# Reading mutations in a minibinder against a DMP19 domain protein

The target is the DNA mimic protein DMP19 C-terminal domain-containing protein from a BD1-7 clade bacterium.

Target sequence: MDIGIALVQKCEAAREAGLTAAMVKETESDTTRLILASIFYADVKSGGFAKFVYNANGVYLPEMVDVLTAIGAENTNSHLDAVLNYCVSHHDDYVAFLEGDFTDSSFKEKLNALTESYEASEAHMEIEAADTLQKLLDHAK

Starting binder: MRLSEILDGYHRLKEVAYFGSDDERYSFLRRNPEARRRAEELFDEFASASFRFFRGDASLFERLEELAERADALIEELEERAR

Every structure and outcome here comes from a predictive model, with nothing measured in the laboratory.

## 1. Leu3 and Phe61

What happens if the binder's Leu3 goes to Lys and its Phe61 to Ala?

Prediction: A large loss. Leu3 originally rests against the target's Leu84, Asn85 and Val88, and Phe61 also meets Val88. The mutant cannot be placed reliably. Adding a charge and removing a ring could each spoil this mostly nonpolar patch.

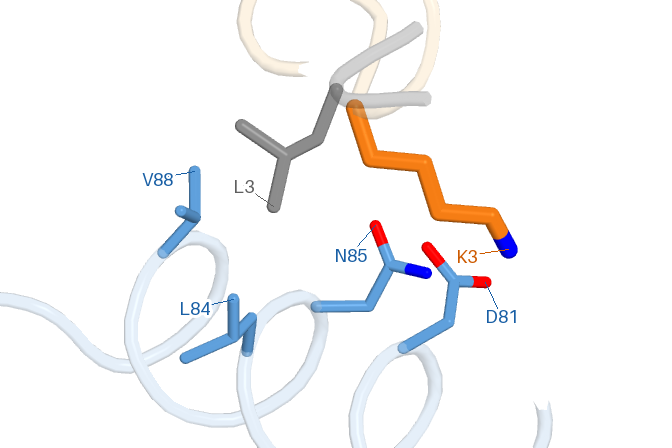
Leu3 to Lys is laid onto the earlier pose, old side chain gray and new orange, with target Asp81, Leu84, Asn85 and Val88 in blue. The close-ups each come from a single predicted structure, whose polar contacts are dashed; the text counts only contacts that most of the models share.

## 2. Leu7 and Asp57

How does the starting binder respond to Leu7 to Phe with Asp57 to Lys?

Prediction: It is far less likely to bind, by the model. Leu7 lies against target Pro62, while Asp57, in a binder loop, grazes target His91. With no dependable pose for the mutant, neither the added bulk nor the reversed charge can be singled out.

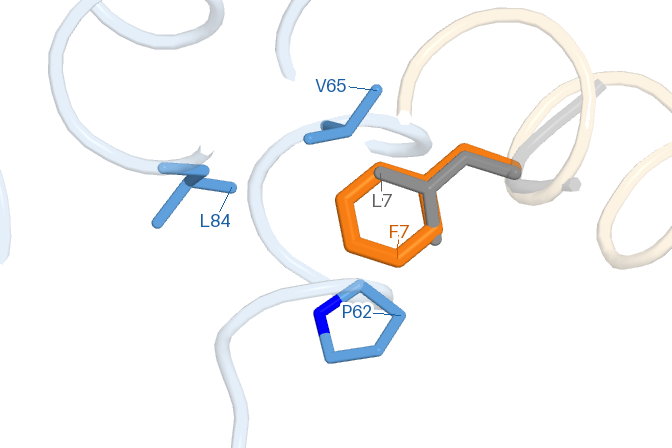
Leu7 to Phe is shown with target Pro62, Val65 and Leu84.

## 3. Asp57

What about the binder's Asp57 to Gln alone?

Prediction: This is computed to be unfavorable. Either residue only brushes target His91, but elsewhere binder His11 loses its hydrogen bond to target Asp66, so the cost may be indirect.

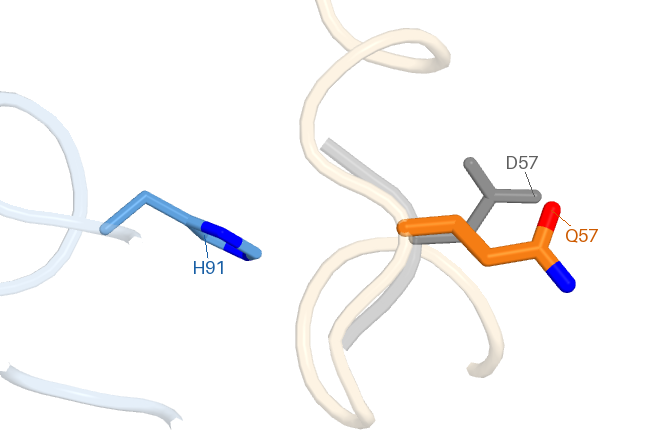
Asp57 to Gln appears beside target His91.

## 4. Phe53 and Ala58

What follows from Phe53 to Tyr and Ala58 to Ile in the binder?

Prediction: The pair is computed to be strongly unfavorable. Both original side chains lean on target His91, and Phe53 adds a backbone hydrogen bond there and contact with target Val88. The mutant finds no convincing position, perhaps because larger groups crowd this spot.

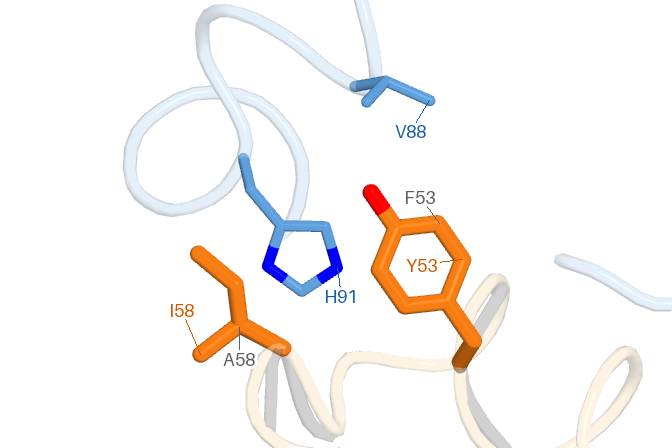
Phe53 to Tyr and Ala58 to Ile are drawn with target Val88 and His91.

## 5. Ala58

How does the binder fare with just Ala58 to Val?

Prediction: The predicted loss is large. Alanine sits against target His91, and with valine the model no longer settles on a complex. A branched side chain probably lacks room here, and valine also suits a helix less well.

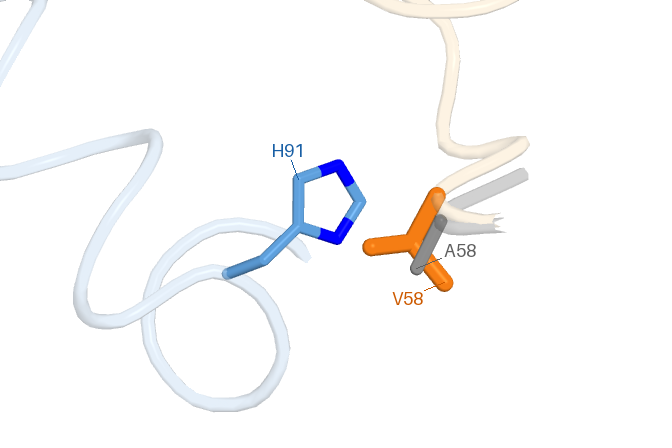
Ala58 to Val is shown near target His91.

## 6. Ser50

What does the binder's Ser50 to Arg do?

Prediction: Modelled binding becomes much less likely. Serine only skims target Pro62, and the arginine mutant has no trustworthy placement. A position with little contact may still be too confined for a long, charged side chain.

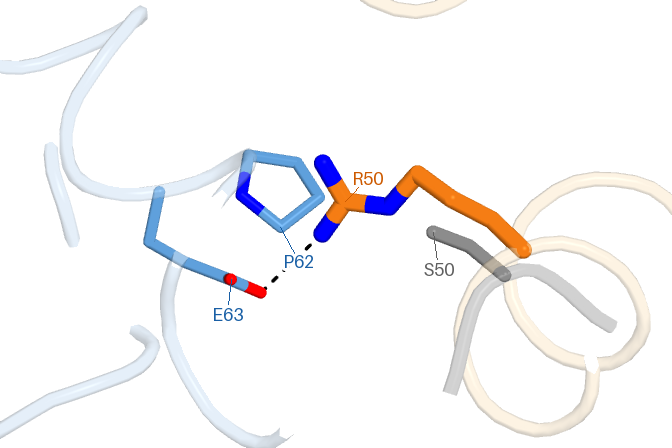
Ser50 to Arg appears with target Pro62 and Glu63.

## 7. Leu3 and Phe54

What if the binder takes Leu3 to Phe and Phe54 to Ile?

Prediction: A large loss, with the docking left uncertain. Phe54 normally nestles among target Gly58, Leu61, Pro62 and Val88, with a backbone hydrogen bond to target Tyr94, while Leu3 covers the neighboring patch. Both replacements are hydrophobic, which suggests that shape matters too.

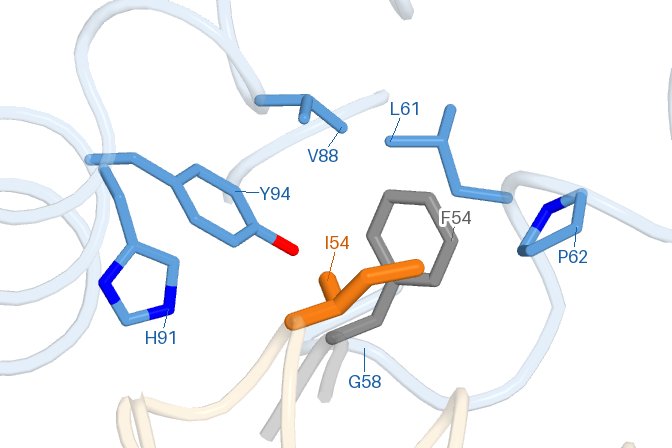
Phe54 to Ile is drawn among target Gly58, Leu61, Pro62, Val88, His91 and Tyr94.

## 8. His11

Does the binder's His11 to Lys help or hurt?

Prediction: It is computed to be unfavorable. Histidine touches and hydrogen-bonds to target Asp66. Lysine could in principle pair with that acid, yet no reliable complex emerges, so opposite charge alone seems insufficient.

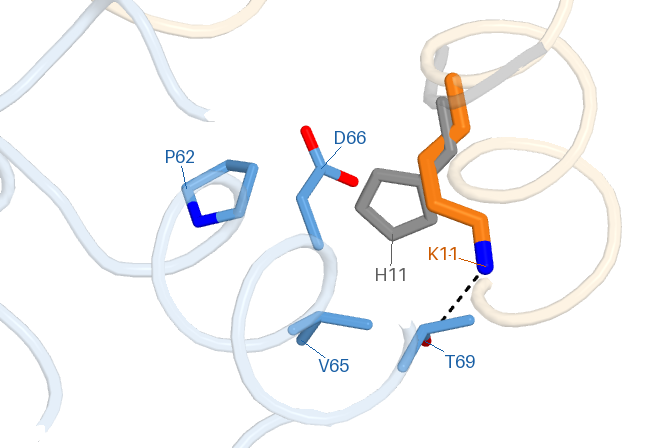
His11 to Lys is shown with target Pro62, Val65, Asp66 and Thr69.

## 9. Phe19 and Phe53

Where do Phe19 to Gln and Phe53 to Trp take the binder?

Prediction: To a large predicted loss. Phe19 lies against target Glu28, and Phe53 against target Val88 and His91. The mutant's contacts are uncertain. Tryptophan may be too bulky, though losing the ring at 19 could also contribute.

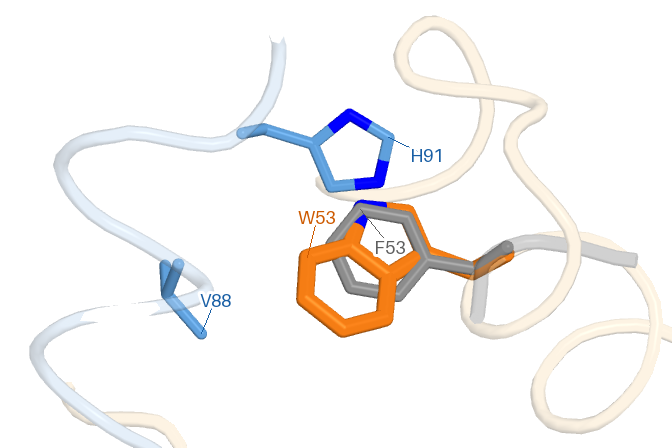
Phe53 to Trp appears beside target Val88 and His91.

## 10. Lys14

What is the effect of the binder's Lys14 to Pro?

Prediction: The mutant is less likely to bind, by the model, so the start remains the best design so far. Lysine contacts target Glu28 and forms a salt bridge with target Asp66. Proline removes the charge and may bend the first helix, which could explain why no clear pose results.

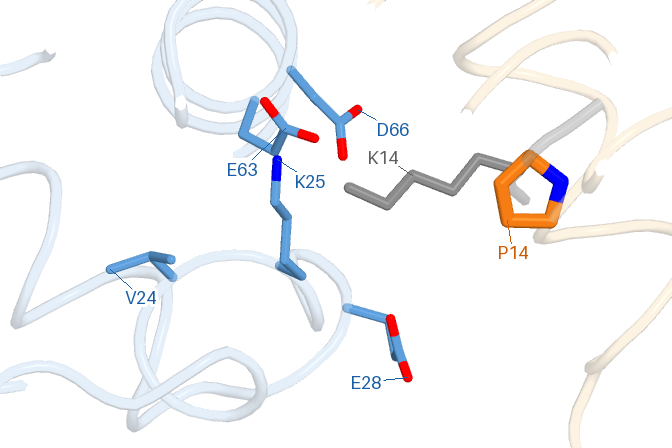
Lys14 to Pro is drawn with target Val24, Lys25, Glu28, Glu63 and Asp66.

## 11. Phe51

And the binder's Phe51 to Leu?

Prediction: A large gain, making this the best design so far. Phenylalanine presses on target Val59, whereas leucine only grazes it and target Gly58. Binder Arg55 also stops packing against target Asn57. These lighter contacts do not explain the gain, although a smaller residue might let the third helix seat better.

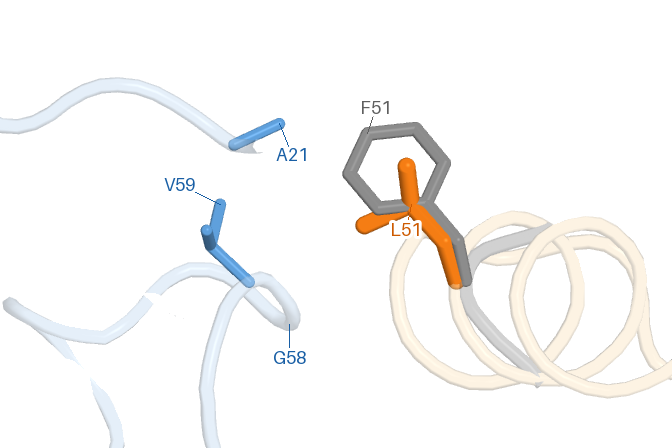
Phe51 to Leu is shown with target Ala21, Gly58 and Val59.

## 12. Lys14

With Leu51 carried forward, what does the binder's Lys14 to Arg bring?

Prediction: A loss. In this background, lysine hydrogen-bonds to the target's Thr27 and Lys25 backbone and pairs with its Asp66. Arginine keeps the Thr27 and Asp66 links and adds a salt bridge to target Glu28, but drops the backbone bond. Fit against this target loop may outweigh an extra charge pair.

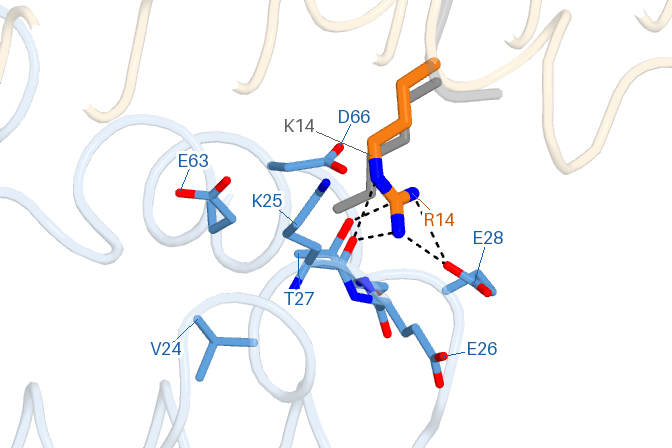
Lys14 to Arg appears with target residues including Lys25, Thr27, Glu28 and Asp66.

## 13. Phe61

How does Phe61 to Trp play out in the binder's fourth helix?

Prediction: It is computed to be favorable and is kept. Both rings rest on target Val88. The broader indole may cover it better, though no new partner appears.

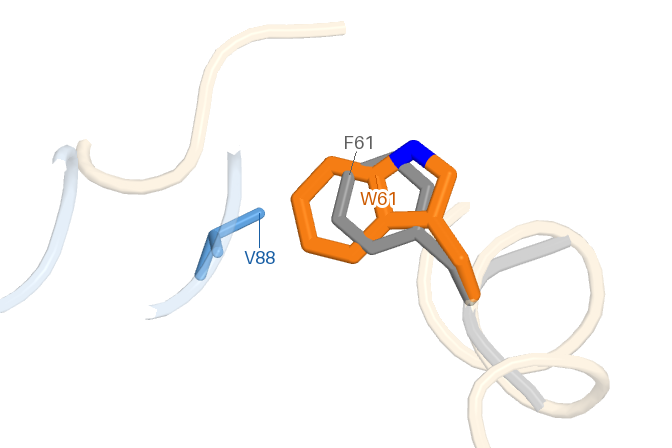
Phe61 to Trp is drawn beside target Val88.

## 14. Leu3

What changes with the binder's Leu3 to Ile?

Prediction: The mutation is computed to be about neutral, and Leu3 stays. Isoleucine meets the same target residues, Leu84, Asn85 and Val88, while binder Leu7 gains contact with target Val65. The patch apparently accepts either isomer.

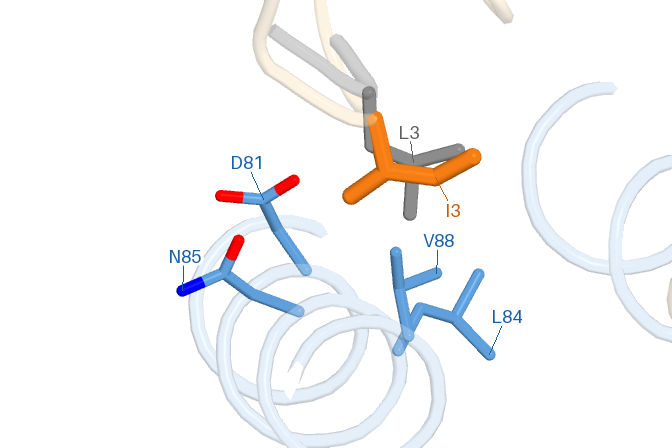
Leu3 to Ile is shown with target Asp81, Leu84, Asn85 and Val88.

## 15. Phe54 and Trp61

What comes of the binder's Phe54 to Leu together with Trp61 to Phe?

Prediction: A large loss. Trp61 covers target Val88, Phe54 fills the site around target Leu61, and the mutant cannot be docked with confidence. It differs from mutant 11 only at position 54, which points to the missing ring there as the main cause.

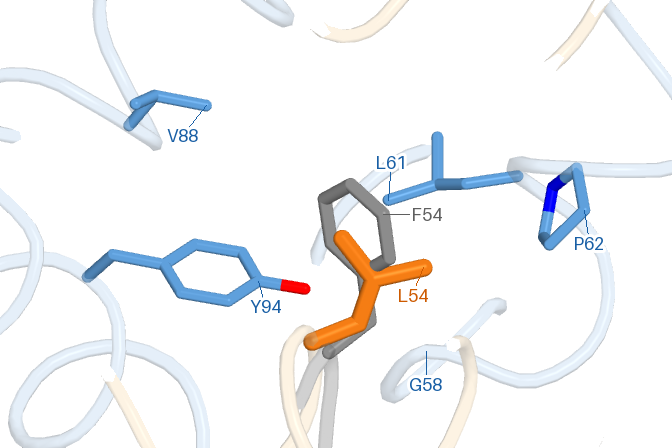
Phe54 to Leu appears among target Gly58, Leu61, Pro62, Val88 and Tyr94.

## 16. Leu7 and His11

What if the binder combines Leu7 to Phe with His11 to Asn?

Prediction: It is more likely to bind, by the model, and both mutations are kept. Leu7 touches only target Pro62, while Phe7 also reaches target Leu61 and Val65. Asn11 retains histidine's contact with target Asp66, touches Pro62 and hydrogen-bonds to its backbone. Among other shifts, binder Lys14 moves its salt bridge from target Asp66 to Glu63, and binder Phe54 trades packing on target Pro62 for Tyr94.

Phe7 also appears in mutant 2, so its accompanying mutation or the background seems to matter. Neither mutation here earns the credit alone.

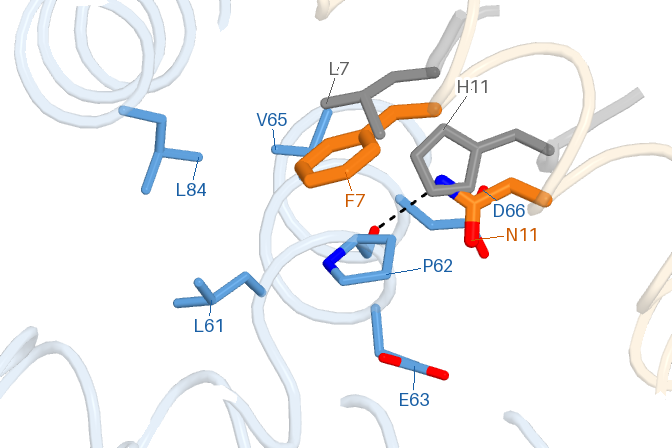
Leu7 to Phe and His11 to Asn are drawn with target residues including Leu61, Pro62, Val65 and Asp66.

## 17. Glu15 and Arg55

How do Glu15 to His and Arg55 to Gln affect this binder?

Prediction: Together they give a predicted gain and are carried forward. Glu15 has no steady partner, whereas His15 touches and hydrogen-bonds to target Glu28, and binder Phe19 gains contact with target Glu26. Gln55 preserves arginine's hydrogen bond to the backbone of target Asn57. Removing a negative charge near an acidic loop plausibly helps, but the two mutations are not tested apart.

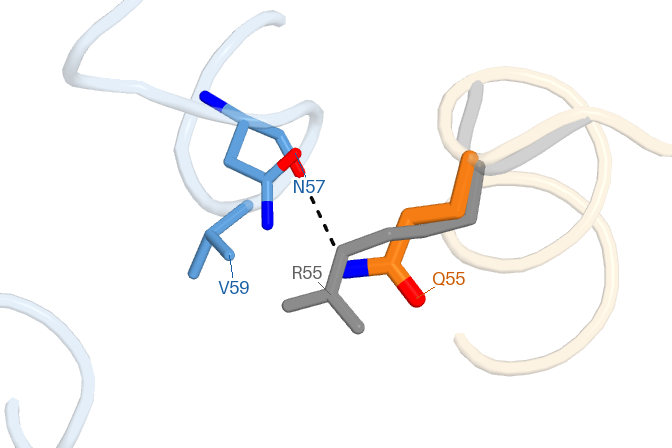
Arg55 to Gln is shown with target Asn57 and Val59.

## 18. Gln55 and Asp57

What about the binder's Gln55 to His with Asp57 to Leu?

Prediction: The pair is computed to be unfavorable and is not kept. His55 still bonds to the backbone of target Asn57, and Leu57, like aspartate, only brushes target His91. The contacts leave this loss unexplained.

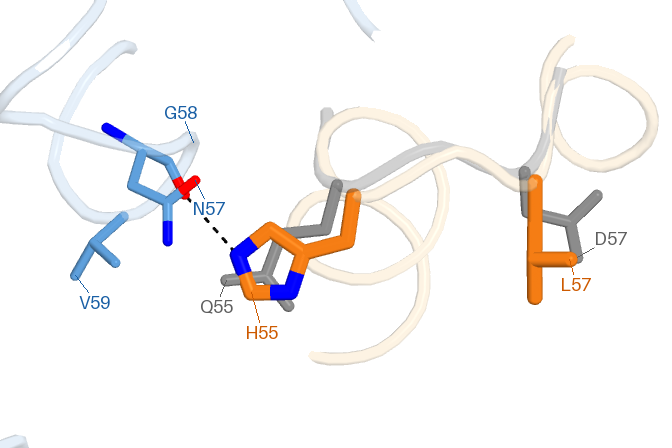
Gln55 to His and Asp57 to Leu appear with target Asn57, Gly58 and Val59.

## What the target wants from a binder

The best design overall is mutant 17, far more likely to bind than the start, by the model. It carries Leu7 to Phe, His11 to Asn, Glu15 to His, Phe51 to Leu, Arg55 to Gln and Phe61 to Trp.

Final binder: MRLSEIFDGYNRLKHVAYFGSDDERYSFLRRNPEARRRAEELFDEFASASLRFFQGDASLWERLEELAERADALIEELEERAR

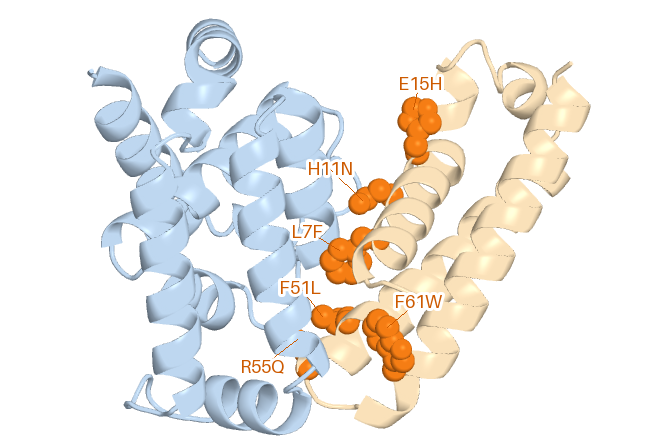
The final complex shows the target in pale blue and the binder in pale orange, with side chains that differ from the start as orange spheres.

The predictions favor nonpolar cover for the target's Leu61, Pro62, Val65, Leu84 and Val88. The binder supplies it through Leu or Ile at 3, Phe at 7, 53 and 54, and Trp at 61. Smaller residues are preferred at 51, with Leu beside target Val59, and at 58, with Ala against target His91.

Around the target's acidic Glu28, Glu63 and Asp66, the favored binder offers hydrogen bonds from Tyr10, Asn11 and His15 and a positive charge from Lys14. Its Gln55 bonds to the backbone of target Asn57.

In the binder, the model argues against replacing the ring at 54 with an aliphatic chain, enlarging Ala58, or placing Arg at 50, Lys at 11, or Pro or Arg at 14. Every mutant that replaces Asp57 or enlarges Phe53 is also a predicted loss, though the evidence on Phe53 comes only from paired mutations.